# Fitting a nanobody to a helix, a loop and a strand

A surface that mixes greasy side chains with exposed backbone poses two chemical problems at once. Nonpolar groups need a close-fitting cover, while polar groups that lose their water need new hydrogen-bond partners. The site here, on a stress responsive alpha/beta barrel protein from Burkholderiales, spread that mixture across a helix, a loop and a strand.

Target sequence: MFSHTVLLKFTRSDEDFFKQIRDYTERMRAECDGVKELHFVQNESSRSSGFTHGFITSFVDEAAHDRYQNVPVHIELKQYMMPHVSDLVVLDSTIS

Starting nanobody: QVQLVESGGGLVQAGGSLRLSCAASGSISSSYLTGWYRQAPGKQRELVATIFDDGPGLYADSVKGRFTISRDNAKNTVYLQMNSLKPEDTAVYYCRHVTLRGRRLSSYWGQGTQVTVSS

Predicted complex (target, then binder):
């Protein structure tokens, strides 16, 4: 199993922005093979270091993650949200 | 070390044109994205245009069809061609370079250049 977790600081906070990101997430679940988990979540911790949201994702293997990174809907999501991201941190791990 | 220098701002009459430049100095290989943002007095900073590495230019609805973002990799410079300018385009314009390597985001901002569009 390949785990891919992303924490993000967004500079937009309007609900229309987050609704659009959730729509992309639903489309990715429908269109991508080998996805085990795919969640866009608000950070509920007081120990967040200012990271407001995250993607919690897992894949059957690293190859599935690589395919996910290159599907058109994922490219559209990145083009939509990344201009509004001030910081991010990625944790990638292979879990045996 | 990366420093960004914006230029090309100024005072122009409505309907006129300006070309903004964002020149990167120092050692930078390539940007994941470069964006132009603007902030008018009393308003929040807003995205105007974005260009991704090997991607097309993308635009805010308010400037679509009037503004064009482009890149000259040989000069390490990104341009914003602003045509059919309106008083509503009056703002300080900021250039932002974003690098995303090894799962790390780094963001660099210029000091800003003033654009003033008179009626």

All structures and binding outcomes below were estimated by computation, and none was measured. Each round, a script made substitutions in the parent sequence, the best design so far. Numbering is sequential along each chain, without an antibody scheme, and residues belong to the nanobody unless marked as the target's.

## The target's loop and its flanks

Round 1 combined T50D and R96L. T50 in CDR2 had rested against target P83, while R96 in CDR3 hydrogen-bonded to the backbone of target P83 and V85. The variant ranked far worse, with no reliable pose. Leucine's side chain cannot donate those bonds, and aspartate probably suited the nonpolar proline poorly.

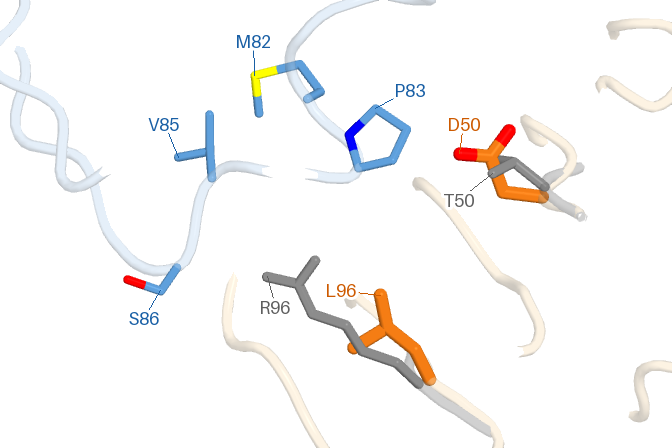
R96L and T50D overlaid on the parent pose near target P83 and V85, with old side chains gray, new ones orange and target residues blue. In every panel, a dashed line is a polar contact in that particular model; a bond that most other predictions lack is treated as absent in the text.

In round 2, P56F changed a residue without a steady contact, and L100R replaced a leucine lying against target L88. The pair was predicted to destabilize the complex greatly, leaving its geometry uncertain. A charge beside the target's leucine may have hurt, as may losing proline's rigidity.

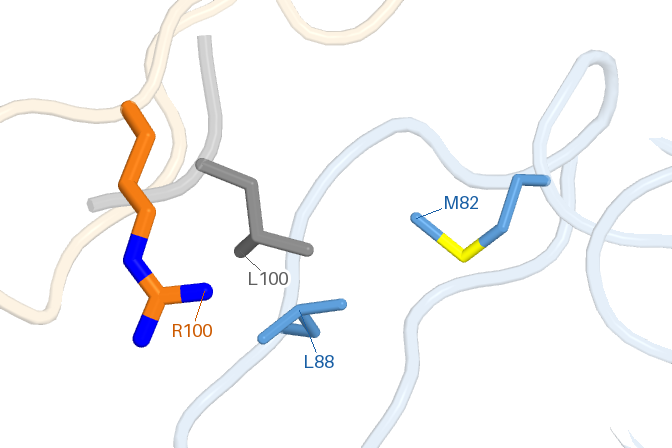
L100R overlaid on the parent pose near target M82 and L88.

Round 3 tried T50S and R96S, altering the packing on target P83 and the bonds to the loop backbone. It ranked far worse and could not be placed confidently. Serine is polar, but was probably too short to stand in for arginine.

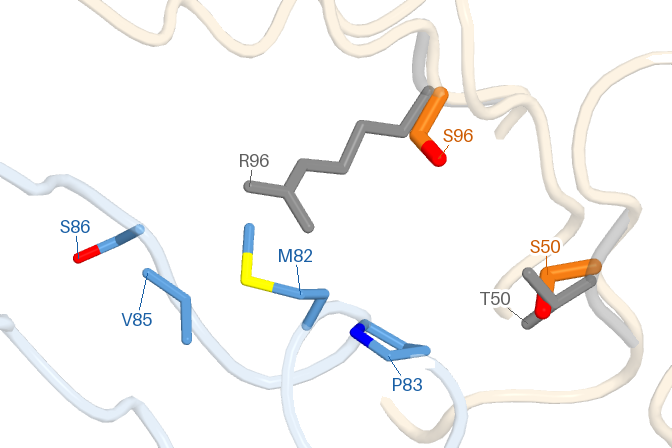
R96S and T50S overlaid on the parent pose near target P83 and V85.

Round 4 made F52Y and L58N in CDR2, where F52 touched target Q79 and P83, and L58 grazed target Q79. The design ranked worse. With no dependable pose, a penalty for the added polarity remained only a guess.

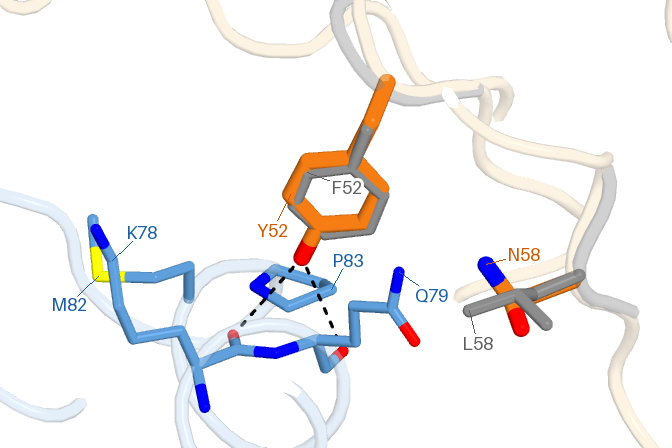
F52Y and L58N beside target K78, Q79, M82 and P83.

Round 5 paired R96S, at the bonds to the target loop, with L100F, at the contact with target L88. A large destabilization was predicted, and no clear pose emerged. Losing arginine's hydrogen bonds was again a plausible cause, though neither change was isolated.

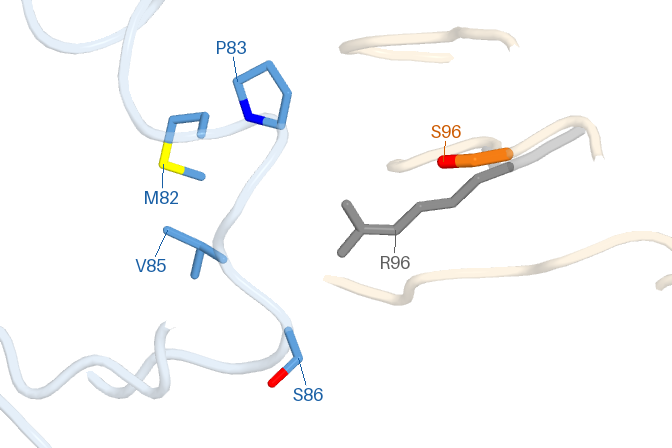
R96S overlaid on the parent pose near target P83 and V85.

L33R and F52Y came in round 6. L33 in CDR1 had covered target M82 and P83, and F52 had met target Q79 and P83. This variant ranked far worse and lacked a convincing pose, perhaps because arginine brought charge onto a nonpolar patch.

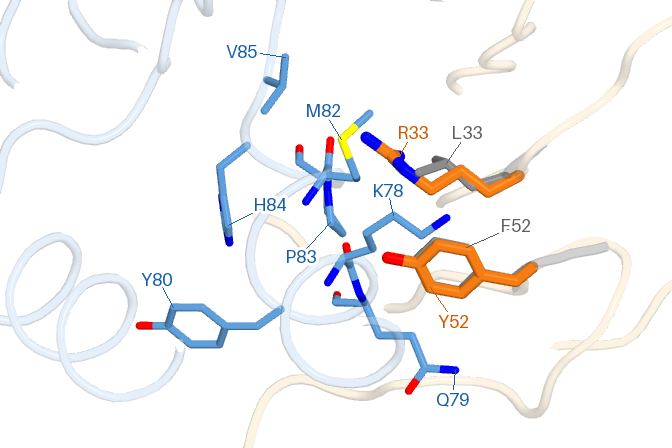
F52Y and L33R overlaid on the parent pose near target Q79, M82 and P83.

## Along the strand and across to the helix

Round 7 joined F52D, at target Q79 and P83, to L105Y, whose leucine had leaned on target L88. The pair ranked far worse, with its placement unresolved. Aspartate gave up a broad nonpolar face, and tyrosine may have crowded the strand.

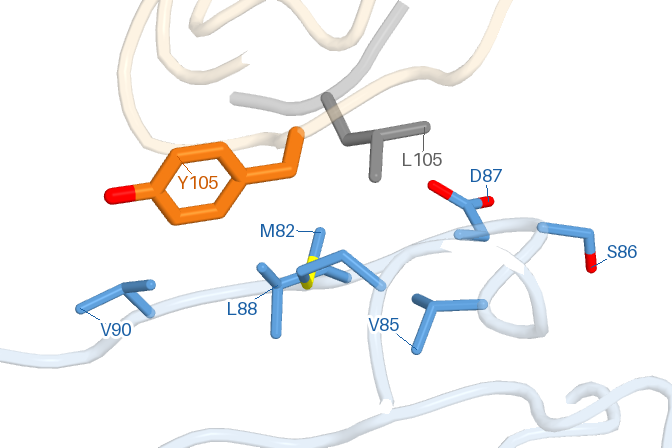
L105Y beside target S86, D87, L88 and V90.

In round 8, R96Y and L105Y put tyrosines at the contacts with the target's loop backbone and L88. They were predicted to destabilize the complex severely. No trustworthy pose resulted; the rigid rings may have fitted poorly where more flexible side chains had been.

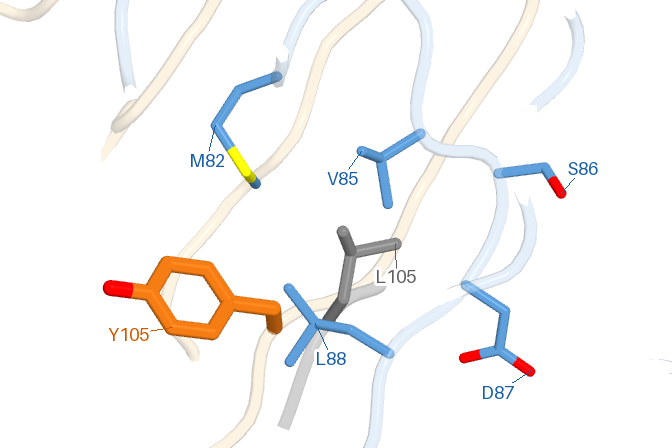
L105Y overlaid on the parent pose near target D87 and L88.

Round 9 introduced G55Y and R103S. G55 had no steady partner, while R103 lay against target V90 and formed a salt bridge with target D92. The design ranked better and became the parent sequence. Y55 now touched target I75 and Q79, and S103 kept the contact with target V90, although the salt bridge vanished and F52 left target P83. The new helix packing may have outweighed those losses.

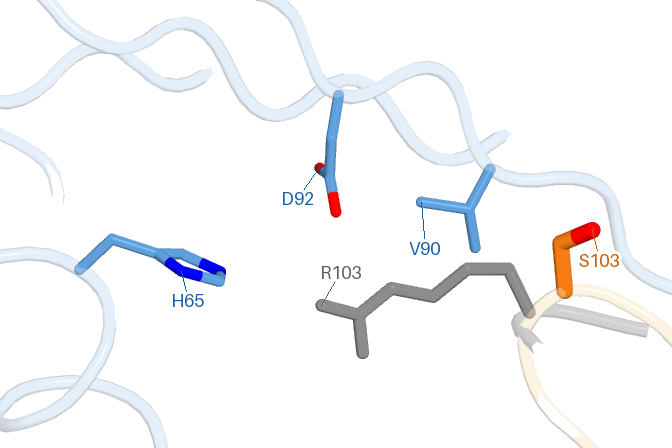
R103S beside target H65, V90 and D92.

Round 10 made T50M, against target P83, and L100Y, where leucine now only brushed target L88. It ranked far worse and had no reliable pose. Methionine may have been too long for threonine's space, though tyrosine could also have contributed.

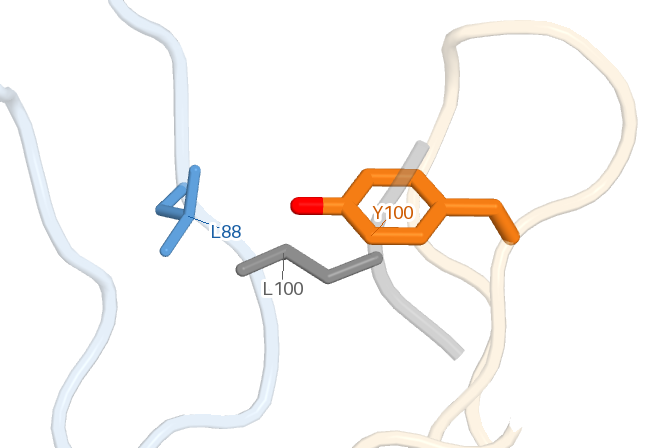
L100Y overlaid on the parent pose near target L88.

## CDR1 and CDR2 at the helix and loop

Round 11 enlarged two neighbours of target P83 through L33W and T50M; L33 had also touched target M82. The prediction was a much less stable complex of uncertain geometry. Crowding around the proline was a reasonable suspect.

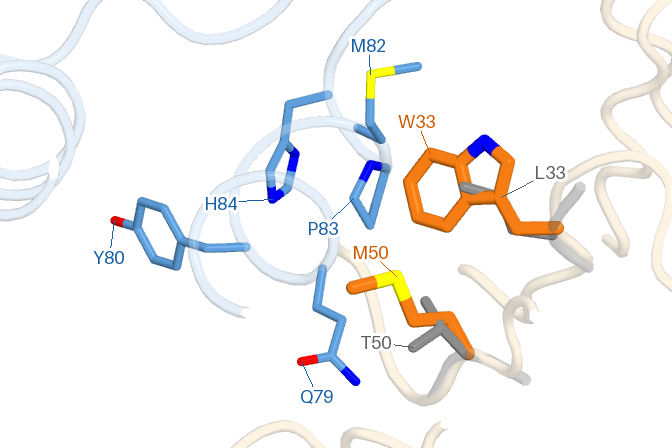
L33W and T50M overlaid on the parent pose near target M82, P83 and H84.

Round 12 brought Y32A and L58R to positions resting on target M82 and Q79, respectively. The result ranked worse. R58 kept its contact and added a salt bridge to target E76, and packing grew elsewhere, but A32 had no steady partner. Losing the aromatic cover on methionine probably cost more than those gains returned.

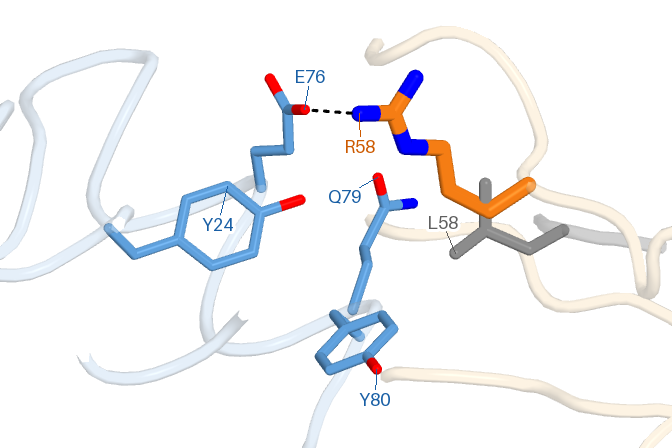
L58R beside target Y24, E76, Q79 and Y80.

In round 13, F52L and L58K replaced two residues that both lay against target Q79. This pair was predicted to stabilize the complex and was carried forward. Both kept that contact, and L52 also reached target K78. Leucine may have followed the helix more closely, while lysine could pack with its carbon chain and leave its charge in water.

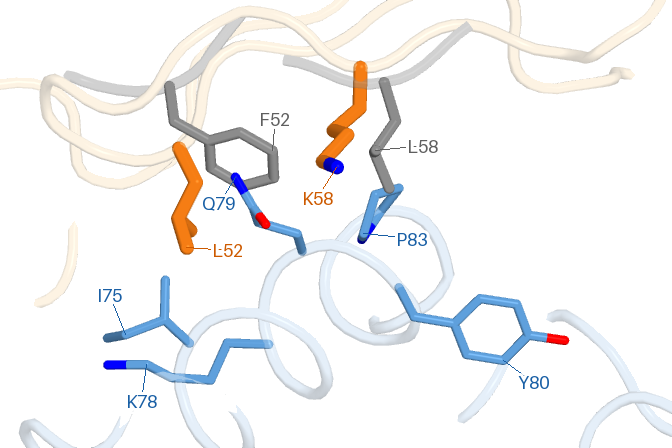
F52L and L58K beside target I75, K78 and Q79.

Round 14 combined Y55H, at target I75, with R96K, at the backbone of target P83 and V85. It ranked far worse. H55 kept its contact, but K96 merely skimmed the loop, and Y32 and L33 both lost target M82, despite new helix contacts elsewhere. Positive charge alone seemed insufficient at position 96, where arginine offers longer reach and several donor nitrogens.

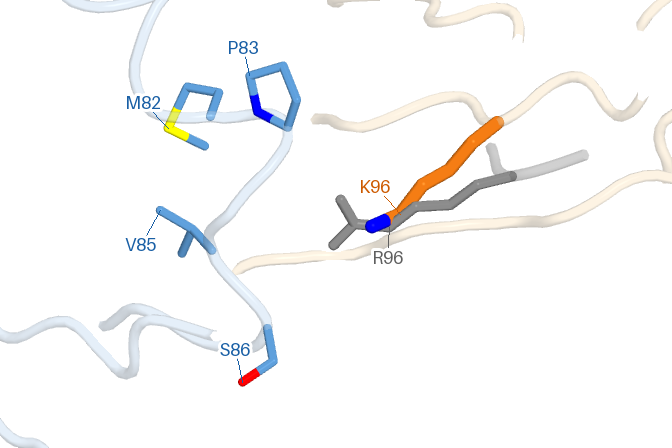
R96K beside target M82, P83, V85 and S86.

## CDR3 and the interface rim

Round 15 made S31A and T99R at positions with no lasting target contact. The ranking was essentially unchanged, and the parent sequence stayed. Neither new side chain found a partner, which probably explained the indifference.

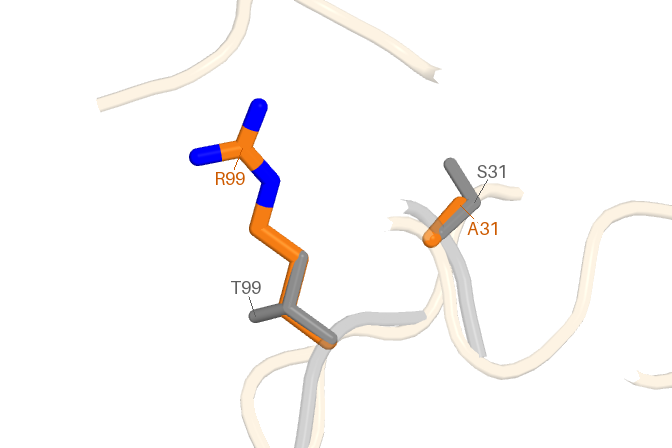
S31A and T99R, with no target residue close enough to draw.

Round 16 changed two leucines: L33I, over target M82 and P83, and L105D, against target L88. The variant ranked far worse, without a credible pose. A carboxylate against leucine was a likely liability, although isoleucine's different branching may also have mattered.

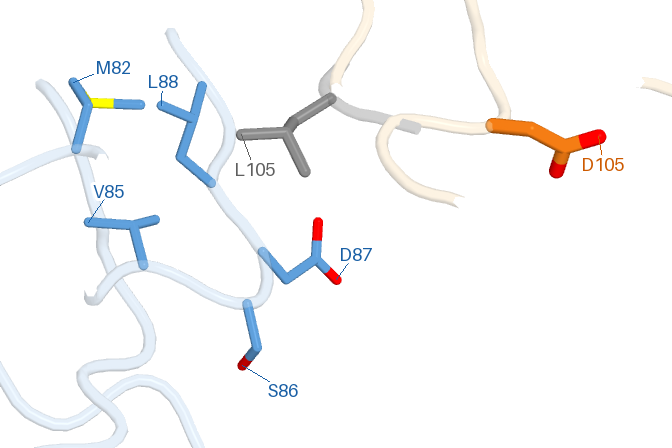
L105D overlaid on the parent pose near target D87 and L88.

Round 17 paired V98A, which replaced a valine with no steady contact, with L100F, whose leucine hardly reached target L88. The design ranked better and became the parent sequence. A98 still had no steady partner, but F100 settled against target L88, L105 gained a backbone-to-backbone hydrogen bond with that residue, and L52 reached target M82. The ring may have closed a gap, with alanine perhaps making room.

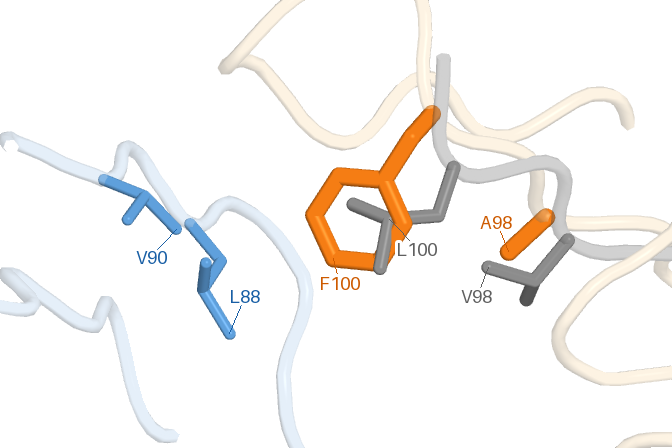
L100F and V98A beside target L88 and V90.

Round 18 tried D53G, at a position without a steady partner, and S107N, where serine grazed target S86. Predicted stability stayed about the same, so neither substitution was kept. N107 bonded to the backbone of target S86 and R96 to that of target M82, while L52 lost its packing on that methionine. The gains and loss may have cancelled.

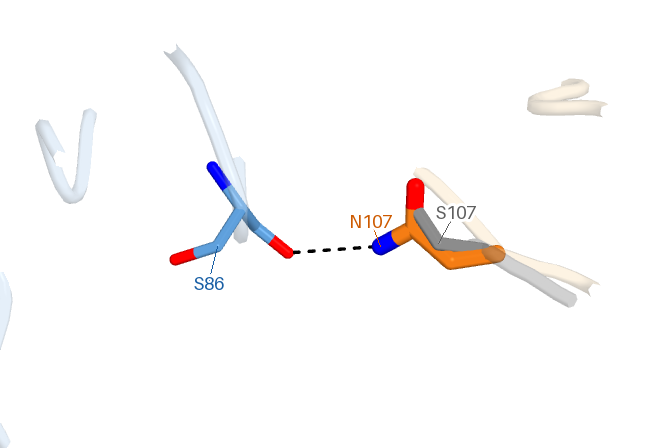
S107N beside target S86.

## The whole interface

The best design came from round 17 and carried F52L, G55Y, L58K, V98A, L100F and R103S. It ranked far better than the start, with a confidently predicted interface.

Final nanobody: QVQLVESGGGLVQAGGSLRLSCAASGSISSSYLTGWYRQAPGKQRELVATILDDYPGKYADSVKGRFTISRDNAKNTVYLQMNSLKPEDTAVYYCRHATFRGSRLSSYWGQGTQVTVSS

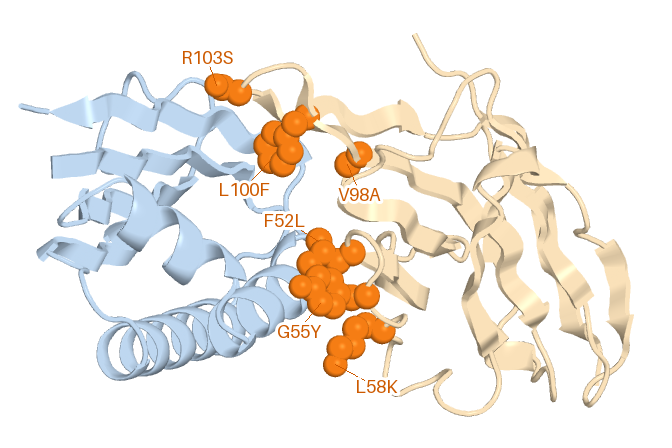
The final complex, with the target pale blue, the nanobody pale orange and side chains that differ from the start as orange spheres.

At the target's loop, the predictions favored hydrogen bonds surrounded by snug packing. R96 bonded to the backbone of target P83 and V85, and framework Y37 to that of target P83. L47 and T50 enclosed the proline, while aromatic Y32 covered target M82.

On the helix, they favored an aromatic Y55 against target I75, an aliphatic L52 across target K78, Q79 and M82, and the long K58 on target Q79. On the strand, they favored nonpolar F100 and L105 against target L88, with backbone pairing from L105 to target L88 and from the small S103 to target V90. R104 added a salt bridge to target D87 and packing on target V89.

The predictions argued against replacing R96, even with lysine, and against disturbing L33, T50 or L105. Charge on the nonpolar patches and extra bulk around target P83 also accompanied poor rankings. Because substitutions always came in pairs, these preferences for single positions remained inferences.